# Substitutions in a nanobody designed against archaeal translation initiation factor 1A

Target sequence: MAYYKKRKNEPDEEHVRVILPNKNKGEVFGYIERKAGAYRMYVRCADGKVRMCRIPGAKRRRMWIRENDLVIIKPWELEEDTKGDIVHLYTKGQEANLRGRGFLKAFETEI

Starting nanobody sequence: EVQLVESGGGVVQPGGSLRLSCVASRISLNNRFMAWYRQTPGNQRDWLATILGNFVLSYADSVKGRFTVSRDNAKNTVYLQMNSLRPEDTALYYCRDMYDEYWGQGTLVTVSS

Computed backbone of the complex, before any changes:
Amino acid sequence: MAYYKKRKNEPDEEHVRVILPNKNKGEVFGYIERKAGAYRMYVRCADGKVRMCRIPGAKRRRMWIRENDLVIIKPWELEEDTKGDIVHLYTKGQEANLRGRGFLKAFETEI
Amino acid sequence: EVQLVESGGGVVQPGGSLRLSCVASRISLNNRFMAWYRQTPGNQRDWLATILGNFVLSYADSVKGRFTVSRDNAKNTVYLQMNSLRPEDTALYYCRDMYDEYWGQGTLVTVSS
Repeated sequence: MAYYKKRKNEPDEEHVRVILPNKNKGEVFGYIERKAGAYRMYVRCADGKVRMCRIPGAKRRRMWIRENDLVIIKPWELEEDTKGDIVHLYTKGQEANLRGRGFLKAFETEI
Repeated sequence: EVQLVESGGGVVQPGGSLRLSCVASRISLNNRFMAWYRQTPGNQRDWLATILGNFVLSYADSVKGRFTVSRDNAKNTVYLQMNSLRPEDTALYYCRDMYDEYWGQGTLVTVSS
């Protein structure tokens, strides 16, 4: 009962599907460092690279991205080290889930 | 027009050091996302390093630990400090403004025994 959250019909948080970057497509996690323009963001990626990333036109109405949001980046085939597309935006709950499961260790270097 | 001008290239022995400069005119590099690339004949330009603001840095594995990127906003300049140079570092080196997509003309580095 000291369980922190709701007890009624508790959602099974462990069964909520939190998608992962698809390594076969070269996708990586990223944190939004700051905005660069209307639909462009500077992103610190889990592979140690900083990329200027865009929100693809089809997703612009559905992605409300802020600084420090966790995302999935698909690097461009040309300029894959410096550019990419934002293909998924995580909620804070999903981010906490991924962190608890050890997927975000690349970002856990102390300042 | 906006120009990026690289300098500091030259001939150096293996194990030596060089510092490259990239000076901008007619744009401010303050806090800009800037990058260094290099190119050998017949190949694409290879990314080496980026700097966003003063502290957000990244490096290609081939140069990590040997090269350091930095900036001096008062001089509108980005630097590439290259240490422990090797013959395979011989290339034409470019700086790039990632935001507006400006490139410099390049500065040649030759590392020879």

The site on translation initiation factor 1A comprised strands bearing Tyr42, Val50 and Met52, flanked by charged residues such as Glu33, Arg34 and Lys83, and a loop carrying Glu79, Asp81 and Thr82. All structures and outcomes below were predicted computationally, and binding was never measured. Numbering is sequential along each chain rather than by an antibody scheme. Substitutions were always in the nanobody, and each candidate was built on and compared with the current lead, initially the starting design.

## 1. Tyr99→Met and Glu101→Trp

Tyr99→Met with Glu101→Trp, both in CDR3, was far inferior by the score. Tyr99 had lain against target Ala36 and hydrogen-bonded to its backbone, while Glu101 formed a salt bridge with target Lys83. Neither replacement could reproduce those polar interactions, and the candidate could not be placed reliably on the target.

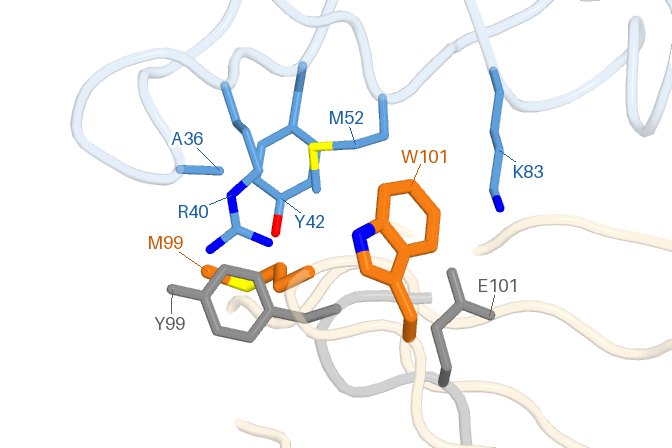
Tyr99→Met and Glu101→Trp near target Ala36, Tyr42 and Lys83, with old side chains gray, new ones orange and target residues blue. These views use one predicted model apiece and draw its polar contacts as dashes; the description keeps to bonds found in a majority of the models.

## 2. Tyr99→Thr and Glu101→Asp

Tyr99→Thr with Glu101→Asp was predicted to improve binding and became the current lead. The smaller Thr99 exchanged the Ala36 contacts for a hydrogen bond to target Tyr42, while the shorter Asp101 lost the bridge to Lys83. The new hydrogen bond may have outweighed these losses, although neither substitution was tested alone.

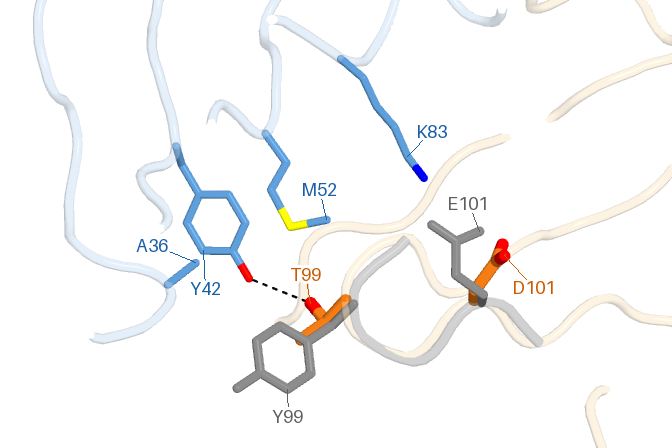
Tyr99→Thr and Glu101→Asp with target Ala36, Tyr42, Met52 and Lys83.

## 3. Asn31→Leu and Thr99→Arg

Combining Asn31→Leu in CDR1 with Thr99→Arg was predicted to impair binding greatly, and the modelled complex was uncertain. Asn31 had made a backbone hydrogen bond with target Arg34, and Thr99 the bond to Tyr42. Leucine may have suited its polar surroundings poorly, and arginine may have been repelled by nearby target Arg40.

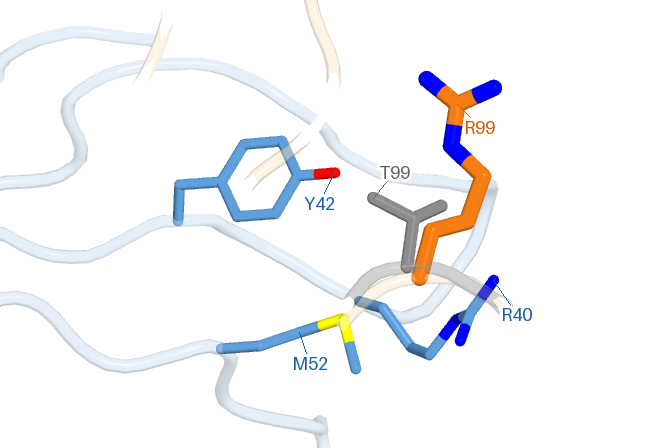
Thr99→Arg, laid onto the earlier design's pose, with target Arg40, Tyr42 and Met52.

## 4. Arg96→Tyr and Thr99→Tyr

The CDR3 pair Arg96→Tyr and Thr99→Tyr was far inferior by the score, yielding no dependable binding geometry. Arg96 had formed a salt bridge with target Glu79, despite lying near the like-charged Lys83. Because the starting design accommodated Tyr99, losing that bridge seemed the likelier cause, though Thr99's bond to Tyr42 was also removed.

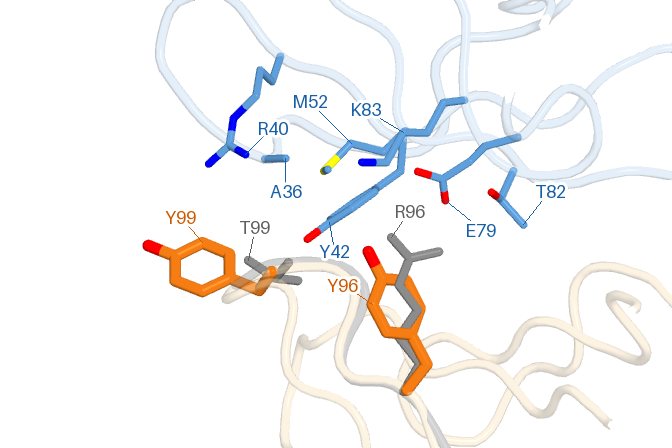
Arg96→Tyr and Thr99→Tyr, laid onto the earlier design's pose, with target Tyr42, Glu79 and Lys83.

## 5. Asn31→Asp and Met98→Val

Asn31→Asp with Met98→Val was superior by the score and was carried forward. Asp31 kept the backbone hydrogen bond with Arg34, whose positive charge its carboxylate may have complemented. In CDR3, Val98 rested against target Lys83, whereas methionine had met Thr82. Nanobody Thr99 also gained contact with Met52, and nanobody Val56 shifted from target Glu33 to Arg44, suggesting a subtly reseated interface.

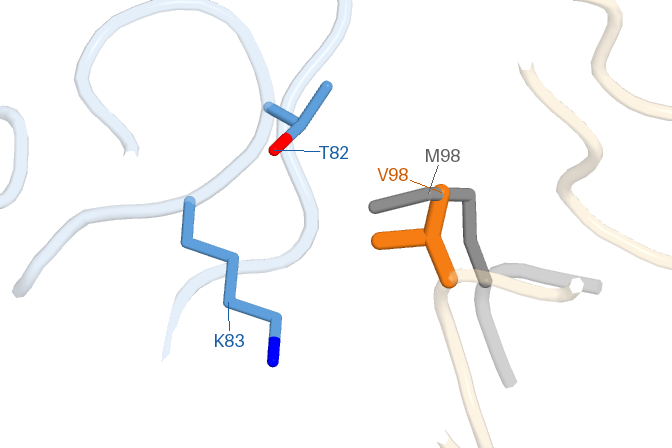
Met98→Val with target Thr82 and Lys83.

## 6. Phe33→Tyr, Val56→Arg and Ser58→Tyr

Together, Phe33→Tyr, Val56→Arg and Ser58→Tyr were predicted to impair binding severely, and no reliable complex emerged. Phe33 of CDR1 had nestled among target Tyr42, Val50, Arg51 and Met52. In CDR2, Val56 had touched Arg44 and Val50, and Ser58 had touched Lys49. A buried hydroxyl, a positive charge beside Arg44 or the added bulk could each have been responsible.

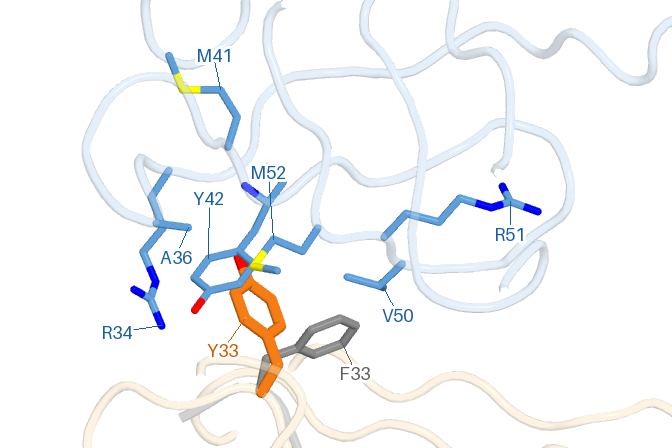
Phe33→Tyr, laid onto the earlier design's pose, with target Tyr42, Val50, Arg51 and Met52.

## 7. Phe33→Ala, Leu52→Ile and Val98→Ile

The candidate carrying Phe33→Ala, Leu52→Ile and Val98→Ile was far inferior by the score. Of phenylalanine's partners, Ala33 retained only Tyr42, adding a backbone hydrogen bond to it. Ile52 in CDR2 kept leucine's contacts with target Tyr42 and Val50 but lost Glu33. Ile98 additionally reached Thr82, and nanobody Asp101 bridged to Lys83, but these gains apparently could not offset the thinner central packing.

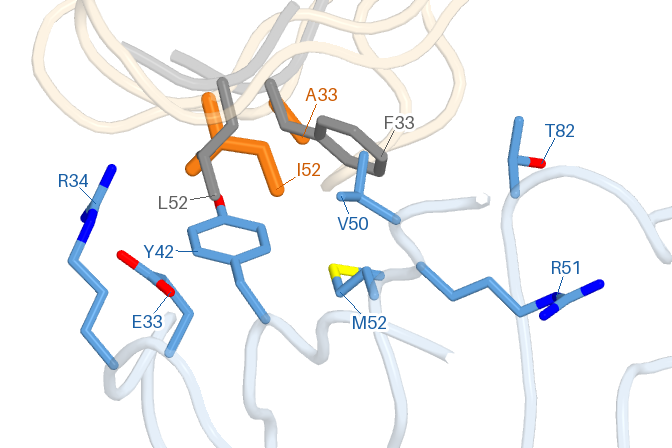
Phe33→Ala and Leu52→Ile with target Glu33, Tyr42, Val50, Arg51 and Met52.

## 8. Phe33→Val and Val98→Asn

A large impairment of binding was predicted for Phe33→Val with Val98→Asn, whose position on the target was uncertain. Valine probably covered too little of the surface around Tyr42 and Met52, and polar asparagine may have been a poor replacement for Val98 against the aliphatic stem of Lys83.

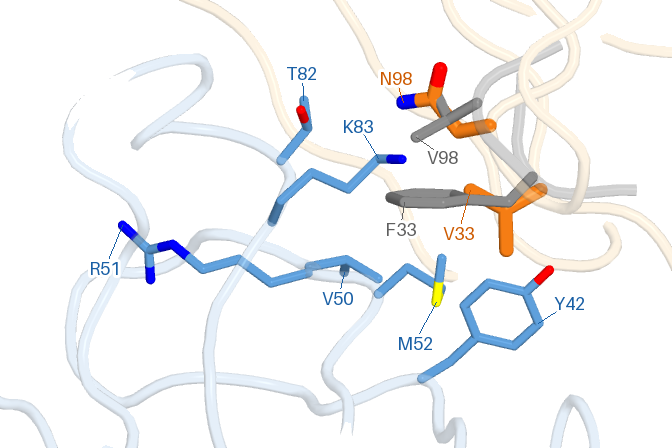
Phe33→Val and Val98→Asn with target Tyr42, Val50, Met52 and Lys83.

## 9. Asp31→Glu and Phe33→Ile

Asp31→Glu with Phe33→Ile was inferior by the score. Glu31 replaced the backbone bond to Arg34 with a salt bridge and made a backbone hydrogen bond with Tyr42. Ile33 touched the same residues as phenylalanine, and nanobody Asp100 gained a bridge to Arg40, although Thr99 left Met52. The contacts did not readily explain the decline; a flat ring may simply have fitted better.

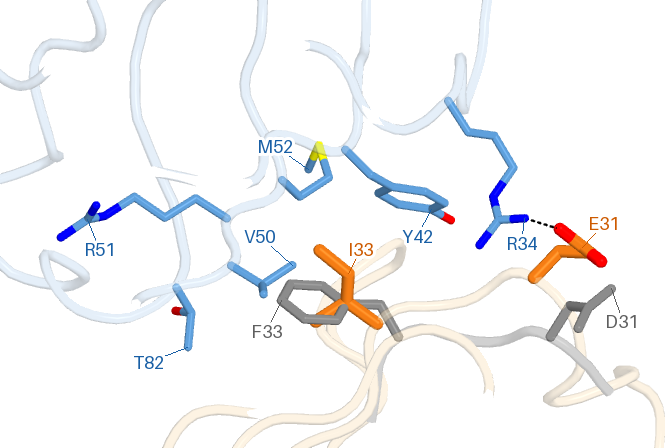
Asp31→Glu and Phe33→Ile with target Arg34, Tyr42, Val50 and Met52.

## 10. Leu52→Arg, Val56→Ser and Thr99→Arg

Leu52→Arg, Val56→Ser and Thr99→Arg were jointly predicted to impair binding greatly, leaving no trustworthy model of the complex. Leu52 and Val56 had both covered target Val50, while Thr99 had hydrogen-bonded to Tyr42 and the Arg40 backbone. The substitutions plausibly weakened nonpolar packing while bringing positive charge to an already arginine-rich surface.

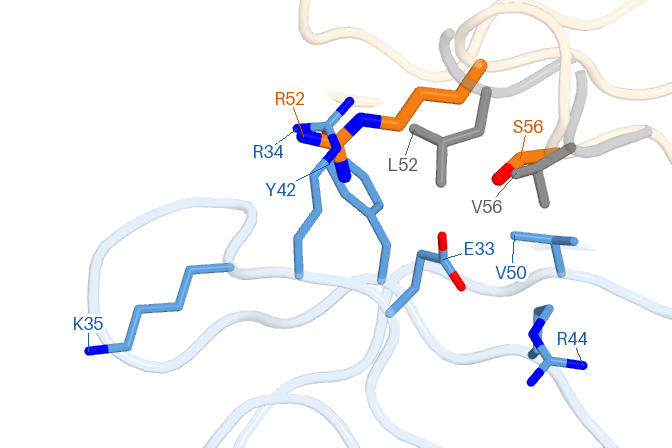
Leu52→Arg and Val56→Ser, laid onto the earlier design's pose, with target Glu33, Tyr42, Arg44 and Val50.

## 11. Thr50→Asn and Ser58→Ile

In CDR2, Thr50→Asn with Ser58→Ile was predicted to impair binding. Asn50, like threonine, only grazed the target. Ile58 extended serine's contact with Lys49 to Gly48 and Val50, and Asp101 bridged to Lys83. However, nanobody Trp47 lost Lys49 and Val56 lost Arg44, suggesting that the bulkier isoleucine displaced its neighbours.

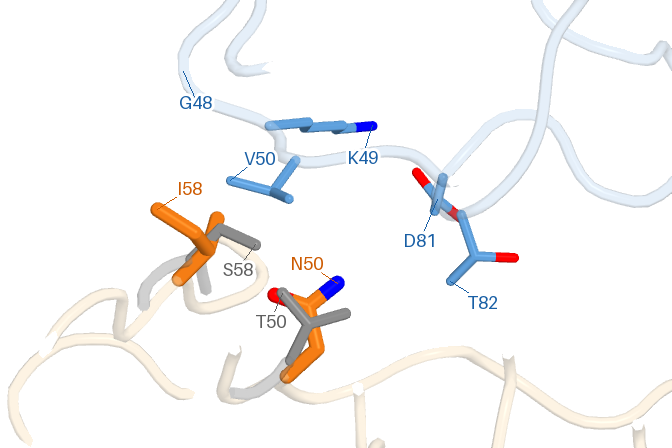
Thr50→Asn and Ser58→Ile with target Gly48, Lys49, Val50 and Asp81.

## 12. Phe33→Gly and Leu52→Val

Phe33→Gly with Leu52→Val proved far inferior by the score, and its docking was unresolved. Both original side chains had lain against target Tyr42 and Val50. Removing one and shortening the other presumably left this patch largely uncovered.

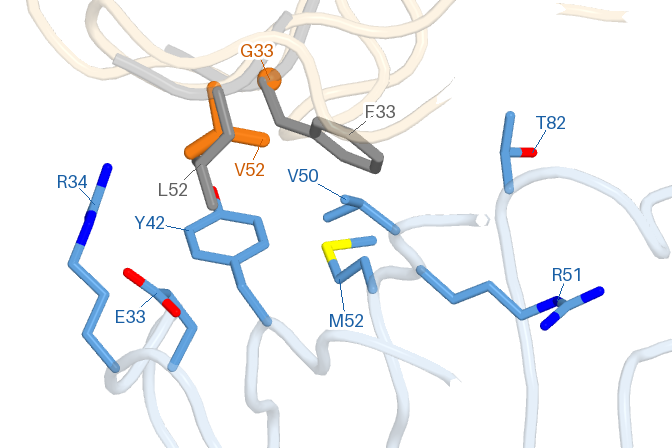
Phe33→Gly and Leu52→Val, laid onto the earlier design's pose, with target Tyr42, Val50 and Met52.

## 13. Phe33→Tyr and Leu52→Arg

Pairing Phe33→Tyr with Leu52→Arg was predicted to impair binding severely, with no convincing placement. Arg52 might in principle have paired with target Glu33, but both substitutions put polar groups where nonpolar side chains had covered Tyr42 and Val50, which was probably costly.

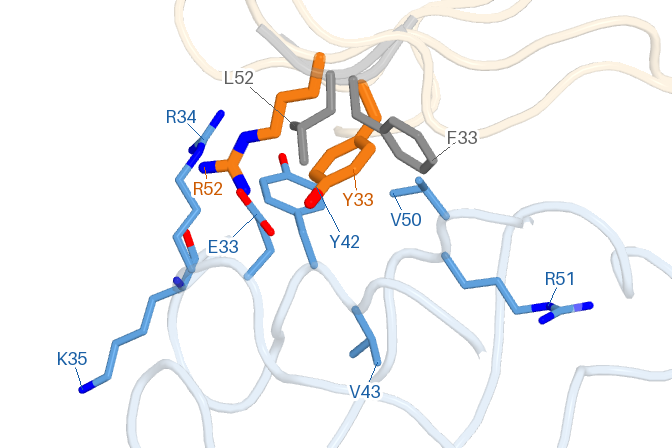
Phe33→Tyr and Leu52→Arg, laid onto the earlier design's pose, with target Glu33, Tyr42 and Val50.

## 14. Gly53→Ser, Asp100→His and Asp101→Glu

Gly53→Ser, Asp100→His and Asp101→Glu gave a candidate superior by the score, which became the current lead. Ser53 in CDR2 lost glycine's marginal contact with Arg34, and position 100 in CDR3 had no persistent partner before or after. The longer Glu101 restored the starting salt bridge to Lys83, despite approaching the like-charged Glu79. That bridge was a plausible contributor, although its effect was not isolated.

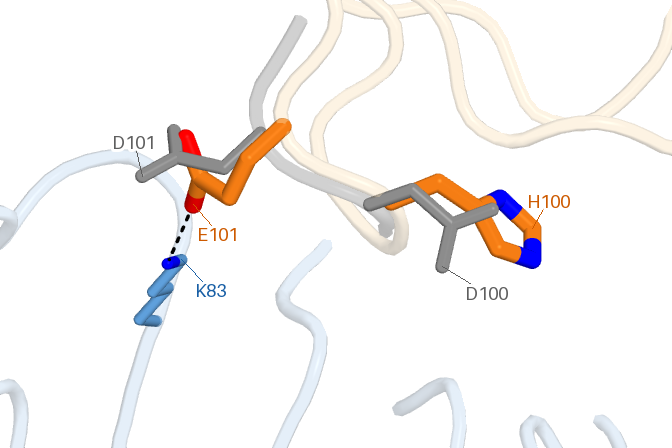
Asp100→His and Asp101→Glu with target Lys83.

## 15. Asn54→Ser and Leu57→Lys

Asn54→Ser with Leu57→Lys was about equivalent by the score and was not adopted. Neither residue at position 54 engaged the target consistently. Leu57 had brushed Gly48 and Val50, and lysine brushed only Val50. These CDR2 positions appeared peripheral, which would explain their tolerance.

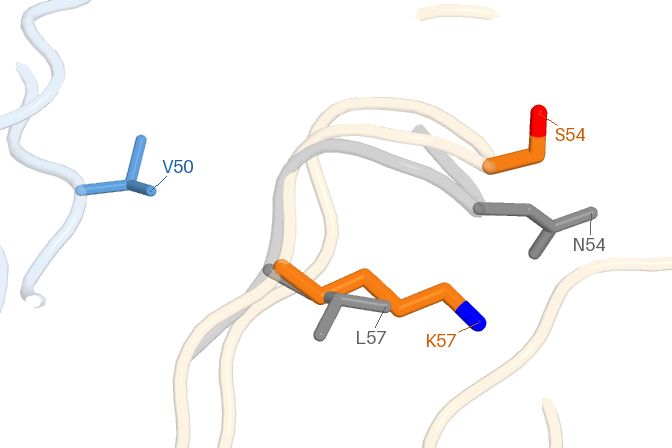
Asn54→Ser and Leu57→Lys with target Val50.

## 16. Phe33→Tyr and Leu52→Asn

Phe33→Tyr with Leu52→Asn was far inferior by the score and could not be positioned with confidence. In the current lead, Leu52 contacted target Glu33, Arg34 and Tyr42, beside the patch covered by Phe33. Added polarity again seemed unfavorable there, even without a charge, but Tyr33 never appeared without other substitutions, so its share remained unknown.

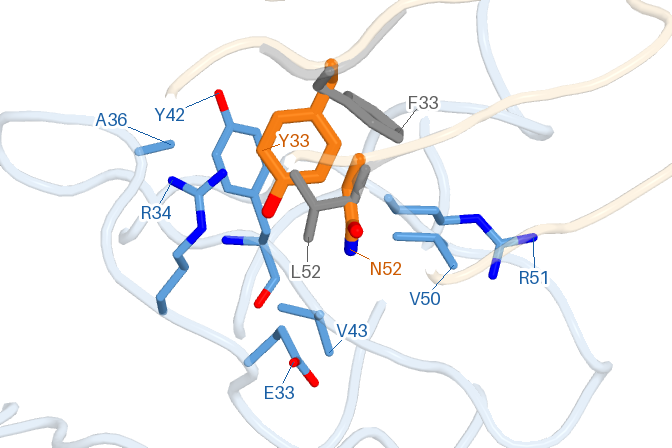
Phe33→Tyr and Leu52→Asn, laid onto the earlier design's pose, with target Glu33, Arg34, Tyr42 and Val50.

## The best design and the target's preferences

Candidate 14 was the best overall, far superior to the starting design by the score and with a confidently predicted interface. It carried Asn31→Asp, Gly53→Ser, Met98→Val, Tyr99→Thr and Asp100→His, with position 101 returned to glutamate.

Final nanobody sequence: EVQLVESGGGVVQPGGSLRLSCVASRISLNDRFMAWYRQTPGNQRDWLATILSNFVLSYADSVKGRFTVSRDNAKNTVYLQMNSLRPEDTALYYCRDVTHEYWGQGTLVTVSS

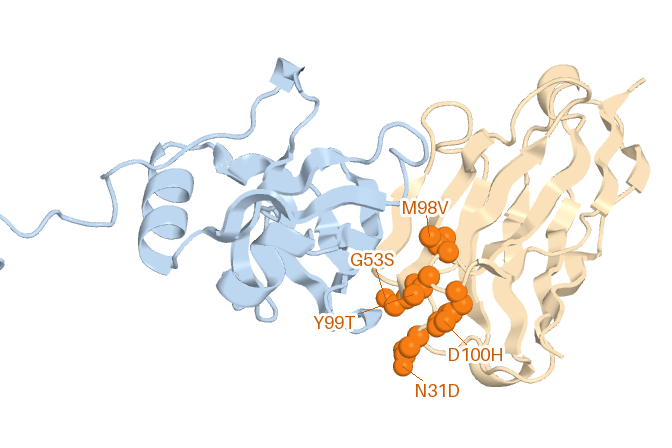
The final complex, with the target pale blue, the nanobody pale orange and side chains differing from the start as orange spheres.

The predictions favored a nonpolar center, with nanobody Phe33 covering target Tyr42, Val50, Arg51 and Met52, and Leu52 and Val56 packed alongside. Framework Trp47, never varied, and the small Ser58 met target Lys49, while the compact Val98 lay against Lys83. Around this center, they favored matched polar residues: Asp31 near target Arg34, the small hydroxyl-bearing Thr99 at Tyr42, and salt bridges from Arg96 to Glu79 and from Glu101 to Lys83.

They disfavored smaller or more polar residues at nanobody positions 33 and 52, arginine at 56 or 99, added bulk at 58 and loss of Arg96. Because substitutions were always made in combination, these position-specific preferences remained inferences.